# Editing a three-helix minibinder against PAQR4

The target was progestin and adipoQ receptor family member 4 (PAQR4), a multi-pass membrane protein. Its binding site was a largely hydrophobic helical surface bordered by loops and a few polar side chains.

Target sequence: MTCPLRSSRVMGNCLPPPGLALLGFLVLLPMTMPWGQLGKDRWLGGTHCVACLAPPAGSVLYHLFMCHQGGSPVYTRLLALDMCGVCLVNTLGALPIIHCTLACRPWLRPAALVGYTVLSGVAGWRALTAPSTSARLRAFGWQAAARLLVFGARGVGLGSGAPGSLPCYLRMDALALLGGLVNVARLPERWGPGRFDYWGNSHQIMHLLSVGSILQLHAGVVPDLLWAAHHACPPD

Starting binder, 74 residues: MLYFFLLFLLFYYVFDPDGPFMQNIIKAMEKYYDDSDDLSDDDKEEFKKKLKRMKKIAKFIHNLLLKLYEKIFK

Structure prediction before any mutation:
């Protein structure tokens, strides 16, 4: 037992916000995913759901481990749990996007899926061992560049997929980037030194932006997977 | 605290069956149904049932969140 119930004053203050995010996605994802219409791509629906649940689940686990600490510094533990969730959503969340974008490229699609997964493992390792917040952002930079190539391919007509999904994916990455930049810059803390907890305030904004980012991912993936299940590729 | 309240409002908006998030998903499913020429009548009816059920669940959750808001914040 990692959090004694006899420290209930700490536990009561720590759990409600991440629990709400987890519960919200646990209800939303099964009800809005068209499982029966995904055909052979049903495994990507499952991959997507795991990706969306990973950050709020990691946050719930973080607060459970922290529920007896009341007011202590938490930067290392928070970063480790958030990094695990971020690594999972960045890796698994992009797989349906790559699959649908390259749906009609039979050699390029498997290569891109494997290559992105390998790149994501390297990025995750570098982020978990990074000495600073800026180093963690740079570790994810190559992964972000790979996603931008996929989005670019859709934008210029070289890729495939549902047409309404690209704006959702762009908003997804914009929100994630903004969250990362707010965290690195410590913006609320810089505007009012001594009025903000340096990490707590920027970290809270990052969590809210990540929930919004995951919602945009979901809004894009559902139409994409429906498109992919029933599209016909031209010969060659 | 403010983060909890903002997150609560976010999911209240998300589960609104007439709101922009849920309507984006509903319209994507309706477009799939309308654009598919190879769906059987049984497949179309099953899909319409799933869509109606999703709308009912969303409305239930949306109303539940409103009731919880009134209990917690009023």

Every structure and binding outcome here was computed rather than measured. Each step applied three edits to the parent sequence, meaning the best design up to that point.

## Step 1: Y3E, N24R, I57Q

Binder Tyr3 lay against target Pro17, His207 and Leu208, Asn24 hydrogen-bonded to the target's Ala219 backbone, and Ile57 touched target Met31. The predicted effect on binding was favorable, and this variant became the parent sequence.

Glu3 traded target Leu208 for Gln204, while Gln57 kept Met31. Arg24 retained the Ala219 bond, added bonds to target Gly164 and Ser165, and rested on Cys168 and Pro223. Polar side chains may suit these edges, though no edit was isolated.

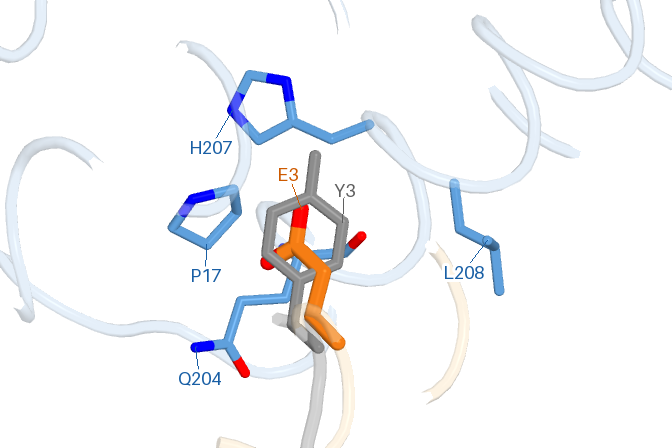
Y3E beside target Pro17, Gln204, His207 and Leu208, with the old side chain gray, the new one orange and target residues blue. Here and below, any dashes link polar atoms that lie close in one sampled model; a bond that most other predictions lack is treated as absent in the text.

## Step 2: F21Y, R24N, Q57I

Binder Phe21 sat among target Leu28, Leu215, His218 and Ala219, Arg24 reached the target's Gly164 loop, and Gln57 met target Met31. Predicted affinity held steady, so the parent sequence stayed.

Tyr21 lost His218 but hydrogen-bonded to the Leu215 backbone, Asn24 only grazed Ala219, and Ile57 kept Met31. Either tyrosine offset the two reversions, or they cost little.

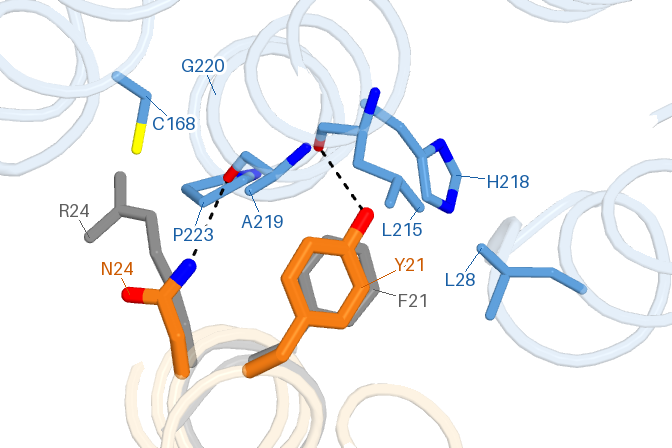
F21Y and R24N near target Leu28, Leu215 and Ala219.

## Step 3: F15A, F21D, R24A

Binder Phe15 covered target Val27, Leu28 and Met31, Phe21 bridged target Leu28 and Leu215, and Arg24 bonded to target Gly164. The variant was predicted to underperform the parent sequence badly and was dropped.

No reliable pose emerged. Removing two aromatic rings and placing a carboxylate among leucines probably undid the hydrophobic center.

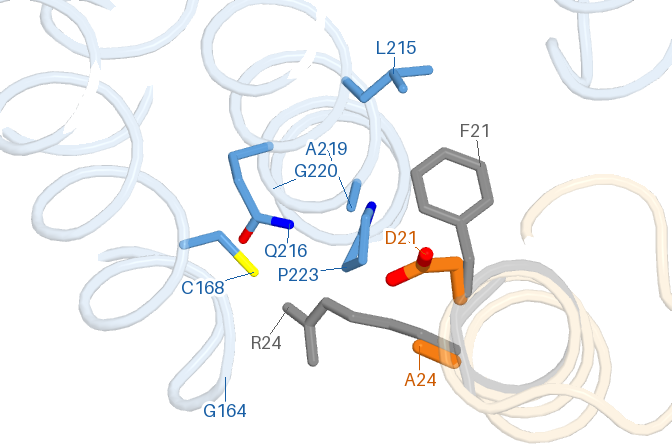
R24A and F21D near target Gly164, Leu215 and Ala219.

## Step 4: E3D, F4L, F15R

Binder Glu3 touched target Pro17, Gln204 and His207, Phe4 met target Pro16 and Leu20, and Phe15 covered the target's Leu28 patch. With these edits, modelled association deteriorated sharply, and none was kept.

The binder could not be placed with confidence. I suspect Arg15 most, since burying a charge against nonpolar side chains is costly.

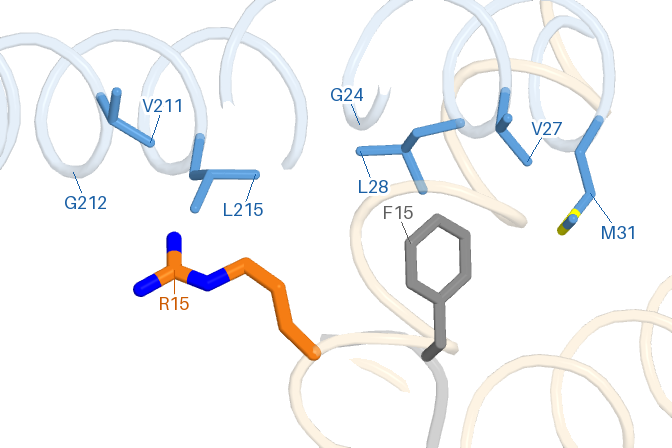
F15R laid onto the parent's pose, near target Val27, Leu28 and Met31.

## Step 5: F11Y, R24A, D38T

Binder Phe11 lay over target Ala21, Gly24 and Val211, Arg24 held the target's Gly164 loop, and Asp38 had no steady contact. Predicted binding deteriorated, and the variant was set aside.

Tyr11 bonded to the Ala21 backbone and touched target Leu20 but lost Val211. Neither Ala24 nor Thr38 engaged the target. A hydroxyl in a nonpolar spot, the lost arginine contacts, or both could be responsible.

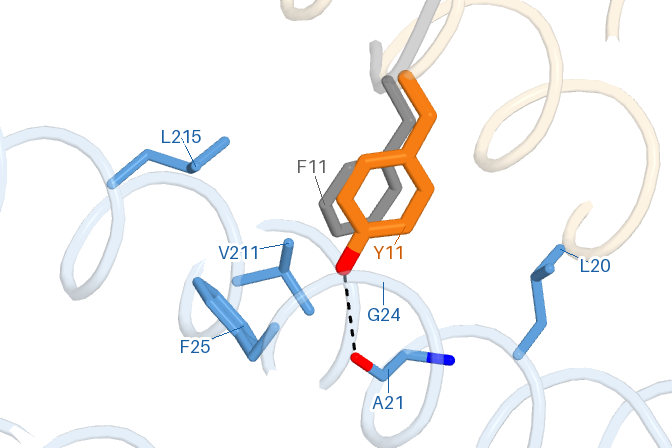
F11Y against target Leu20, Ala21, Gly24 and Val211.

## Step 6: F8I, M29K, S36N

Binder Phe8 grazed target Leu20, Met29 rested on target Pro34, and loop residue Ser36 hydrogen-bonded to target His230. This binder was predicted to outbind the parent sequence and replaced it.

Ile8 remained marginal, and Asn36 leaned on His230. Lys29 bonded to the target's Thr32 backbone and lay along its Leu226, a natural arrangement for an amine on a long aliphatic stem. Binder Arg24 and Asp35 gained bonds to target Pro163 and His230, respectively, so the benefit may have been distributed.

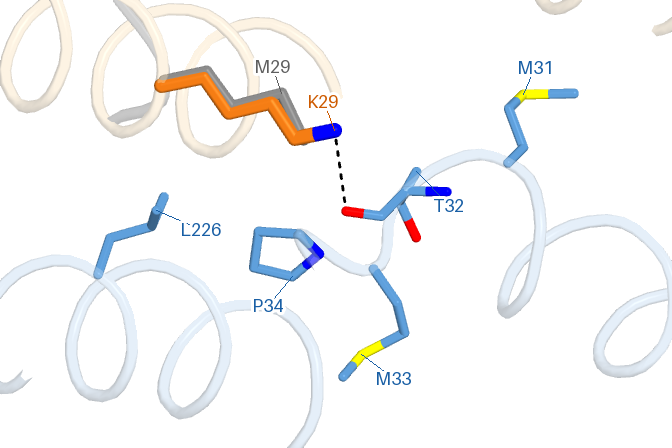
M29K near target Thr32, Pro34 and Leu226.

## Step 7: F4L, D35E, I61V

Binder Phe4 covered target Pro16, Pro17 and Leu20, the Asp35 backbone bonded to target His230, and Ile61 touched target Val27. The predicted effect was neutral, leaving the parent sequence in place.

Leu4 kept both prolines, Glu35 bonded to His230, and Val61 only brushed the target. These peripheral positions apparently tolerated conservative changes.

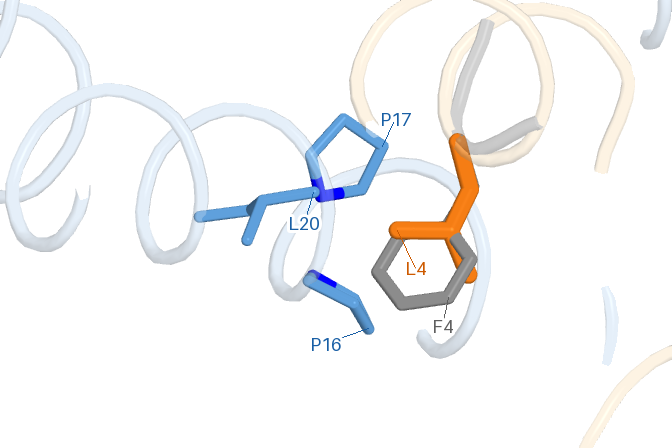
F4L beside target Pro16, Pro17 and Leu20.

## Step 8: F4V, V14T, K29M

Binder Phe4 covered the same prolines, Val14 sat between target Leu28 and Leu215, and Lys29 bonded to target Thr32. Computed affinity held steady, and the edits were not adopted.

Val4 kept only Pro17, Thr14 kept only Leu28, and Met29 touched Thr32 without the bond. That argues against crediting lysine alone for step 6.

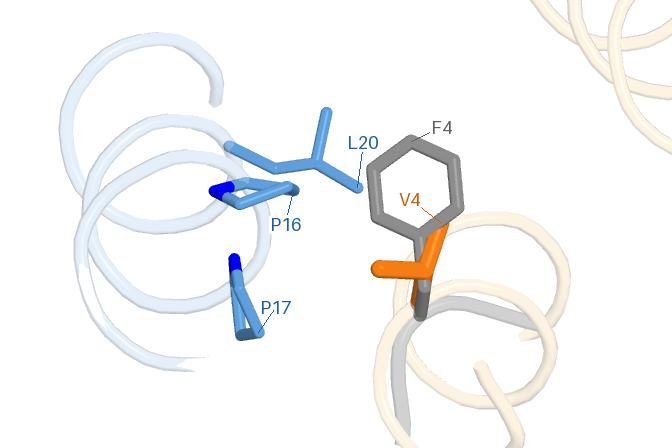
F4V beside target Pro16, Pro17 and Leu20.

## Step 9: E3V, F11Q, F15A

Binder Glu3 met target Pro17 and Gln204, while Phe11 and Phe15 lined the target helix from Ala21 to Met31. The variant fell far below the parent sequence in predicted binding and was discarded.

It had no dependable pose. Neither polar glutamine nor small alanine is likely to replace the broad nonpolar face of a ring.

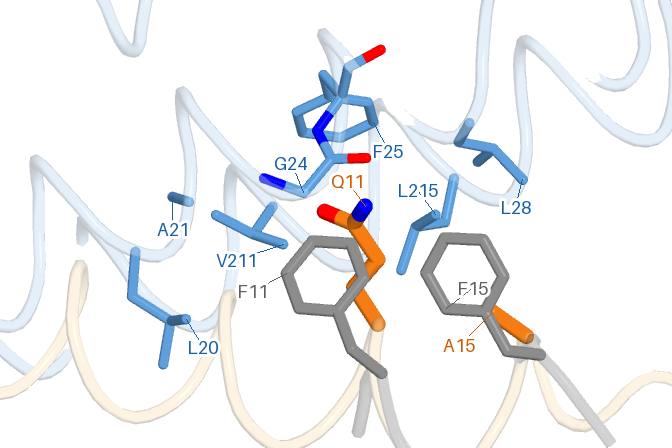
F11Q and F15A laid onto the parent's pose, near target Ala21, Gly24 and Leu28.

## Step 10: F11W, F15N, A58L

Binder Phe11 lay over target Gly24, Phe15 covered target Leu28, and Ala58 grazed target Met31. Modelled association weakened greatly, so the parent sequence stood.

No convincing complex formed. Asn15 probably left the hydrophobic patch poorly covered, and extra bulk at binder positions 11 and 58 either failed to compensate or added crowding.

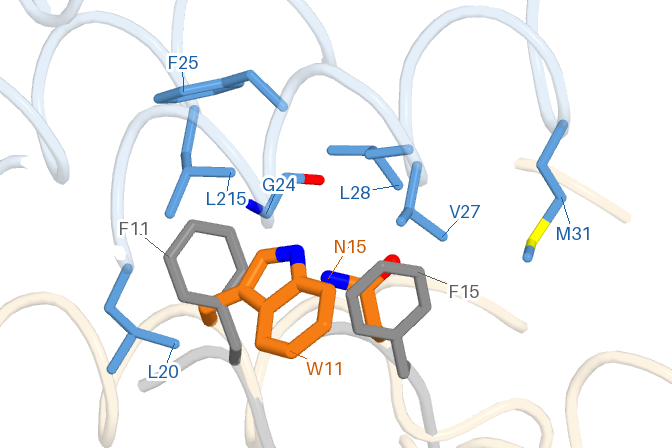
F11W and F15N laid onto the parent's pose, near target Gly24, Leu28 and Met31.

## Step 11: F21N, N36K, A58M

Binder Phe21 bridged target Leu28 and Leu215, Asn36 touched target His230, and Ala58 skimmed target Met31. Predicted binding deteriorated severely, and the variant was dropped.

Asn21 retained only target Ala219, and Lys36 disengaged, although Met58 now rested on Met31. Binder Ile25 also lost target Thr32, suggesting that helix 2 had loosened without its ring.

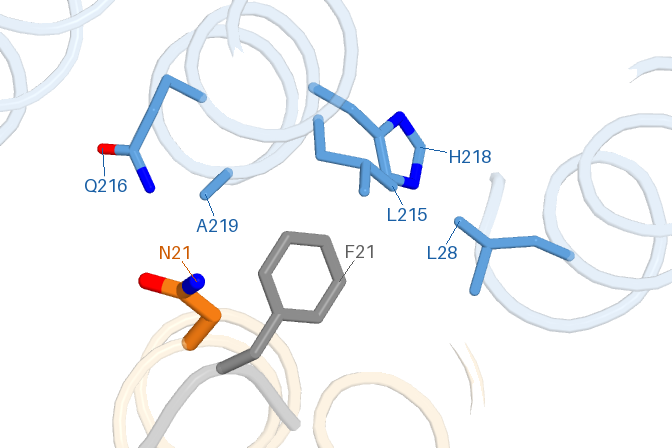
F21N among target Leu28, Leu215, His218 and Ala219.

## Step 12: E3R, L10F, M54A

Binder Glu3 touched target Pro17 and Gln204, Leu10 met target Leu215, and Met54 covered target Met31 and Thr32. The predicted effect was unfavorable, and nothing carried forward.

Arg3 bonded to Gln204 but left Pro17, Phe10 shifted to target Val211, and Ala54 scarcely reached Met31. Lost packing plausibly outweighed the new hydrogen bonding.

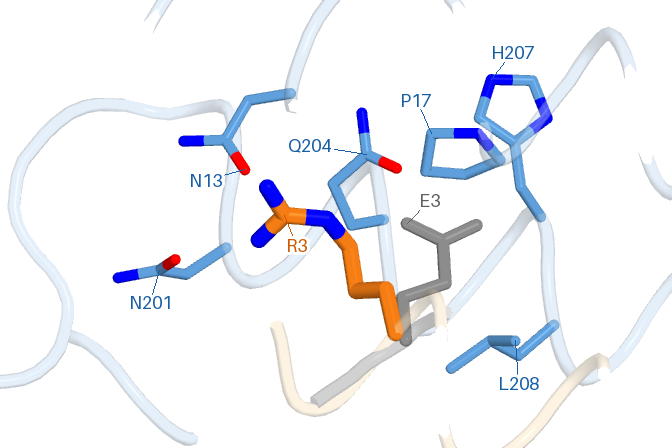
E3R near target Pro17, Gln204 and His207.

## Step 13: E3V, V14K, I25L

Binder Glu3 sat by target Gln204, Val14 between target Leu28 and Leu215, and Ile25 against target Thr32. Expected affinity fell steeply, and the parent sequence was retained.

The pose became uncertain. Lys14 is the likeliest cause: the position had accepted threonine, which is shaped like valine, but lysine brings length and charge between two leucines.

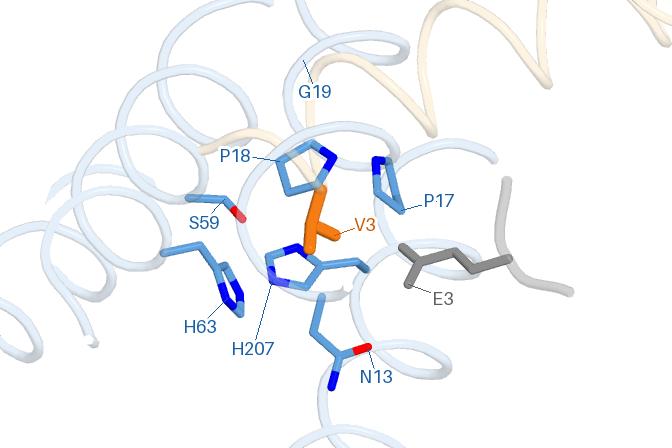
E3V laid onto the parent's pose, near target Pro17 and His207.

## Step 14: F21L, N36S, I61W

Binder Phe21 reached from target Leu28 to His218, Asn36 met target His230, and Ile61 touched target Val27. This binder was predicted to trail the parent sequence by a wide margin and was not kept.

There was no trustworthy pose to inspect. Ser36 had served in earlier designs, so I would suspect Leu21 underfilling its site or Trp61 crowding the interface.

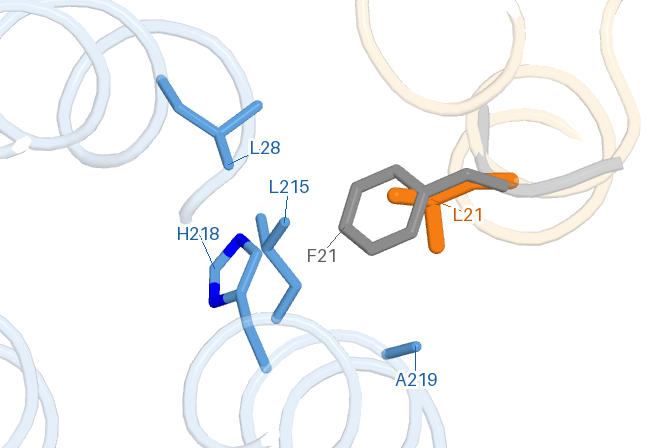
F21L laid onto the parent's pose, among target Leu28, Leu215, His218 and Ala219.

## Step 15: F15Y, D35Y, I61K

Binder Phe15 and Ile61 shared target Val27, while the Asp35 backbone bonded to target His230. With these edits, computed association worsened drastically, and all were discarded.

The binder found no well-defined placement. A hydroxyl and a charge near the same nonpolar patch may explain this, though Tyr35 could also have contributed.

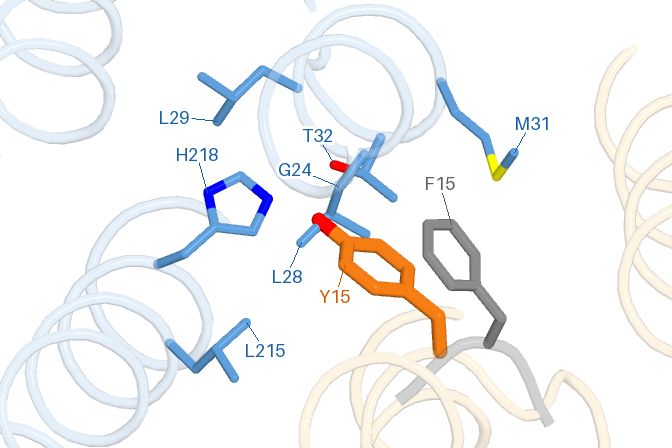
F15Y laid onto the parent's pose, near target Leu28, Met31 and Thr32.

## Step 16: E3Y, K29M, Q57I

These edits restored starting residues where binder Glu3 met target Pro17 and Gln204, Lys29 bonded to target Thr32, and Gln57 grazed target Met31. Predicted binding declined, so the parent sequence stayed.

Tyr3 added target Leu208, Met29 lost the bond but added target Pro34, and Ile57 settled against Met31. This extra packing does not explain the decline. K29M and Q57I had each appeared in neutral steps, which tentatively points to position 3.

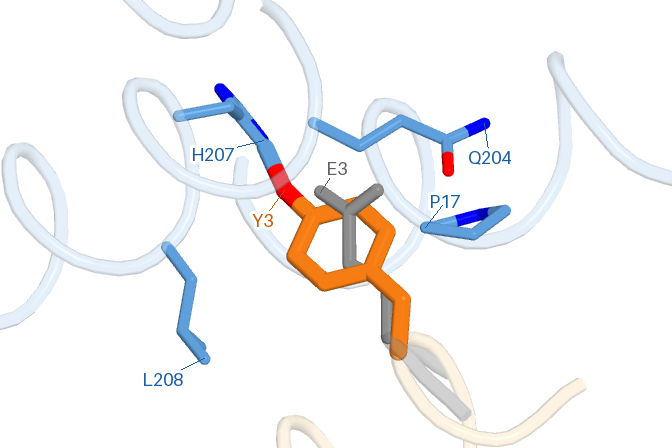
E3Y beside target Pro17, Gln204, His207 and Leu208.

## Step 17: R24H, L68I, I72L

Binder Arg24 hydrogen-bonded to target Pro163, Gly164, Ser165 and Ala219, whereas binder Leu68 and Ile72 had no lasting contacts. The predicted effect was neutral, and the parent sequence was unchanged.

His24 kept the Ala219 bond and touched target Cys168 and Pro223, while Ile68 and Leu72 stayed clear. Arginine's additional bonds therefore seemed dispensable.

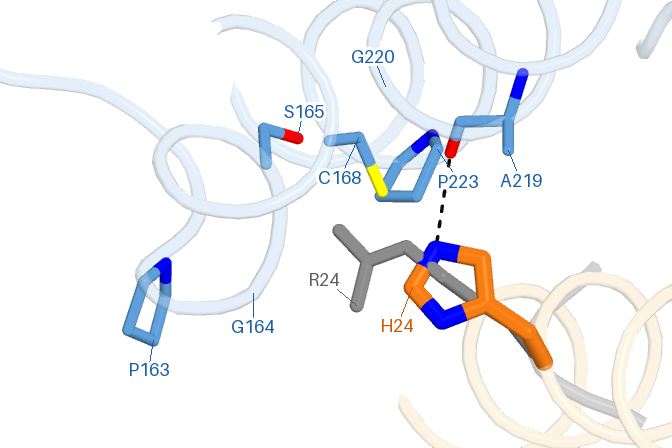
R24H near target Gly164, Cys168, Ala219 and Pro223.

## Step 18: F11W, F15N, F21M

Binder Phe11 covered target Gly24, while Phe15 and Phe21 both pressed on target Leu28. Predicted affinity dropped sharply, and the variant was rejected.

No pose could be assigned reliably. Changing all three central rings probably destroyed the fit, but Met21 cannot be judged, since F11W and F15N had also appeared in step 10.

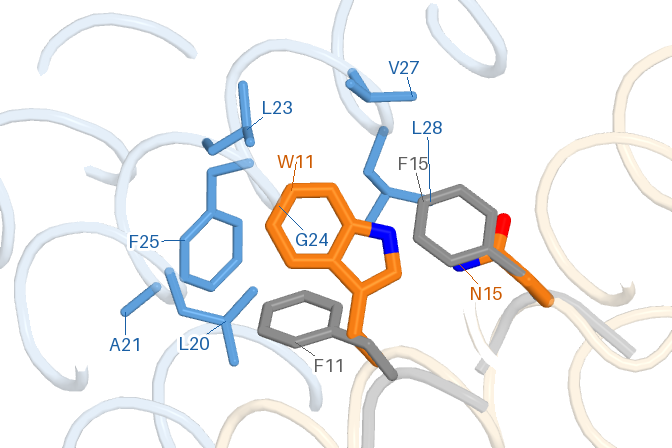
F11W and F15N laid onto the parent's pose, near target Ala21, Gly24 and Leu28.

## What the target wants from a binder

The best design came from step 6. It carried Y3E, F8I, N24R, M29K, S36N and I57Q, had a confidently modelled interface, and was predicted to bind better than the starting design.

Final binder: MLEFFLLILLFYYVFDPDGPFMQRIIKAKEKYYDDNDDLSDDDKEEFKKKLKRMKKQAKFIHNLLLKLYEKIFK

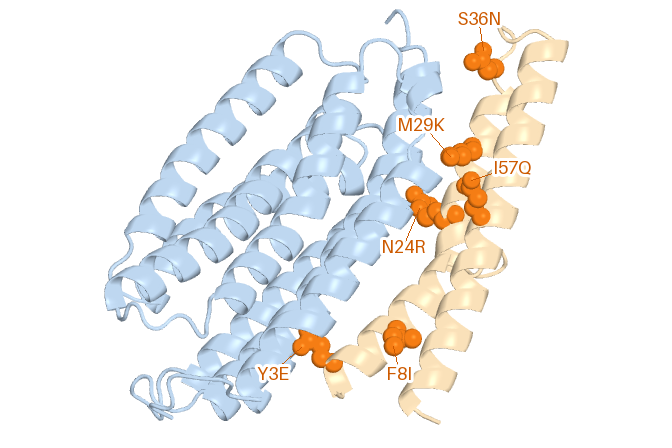
The final complex, with the target pale blue, the binder pale orange and side chains that differ from the start as orange spheres.

The predictions favor an aromatic center: binder Phe11 over target Ala21 and Gly24, Phe15 on target Val27, Leu28 and Met31, and Phe21 between target Leu28 and Leu215. Every variant lacking Phe15 fared far worse, and at position 21 only tyrosine appeared without a loss, although these edits always had companions. Around the rings, the best model kept binder Leu6, Leu7, Leu10 and Met54 against the target, with a small branched residue at 14 and an aliphatic one at 61.

At the edges, the predictions favor polar residues: probably glutamate at binder position 3, near target Gln204, and arginine or histidine at 24, bonding to the target's Ala219 backbone. Binder positions 4, 29 and 35 allowed some latitude.

They argue against shrinking the central rings, placing charges at binder positions 14, 15, 21 or 61, and trading central packing for a hydrogen bond.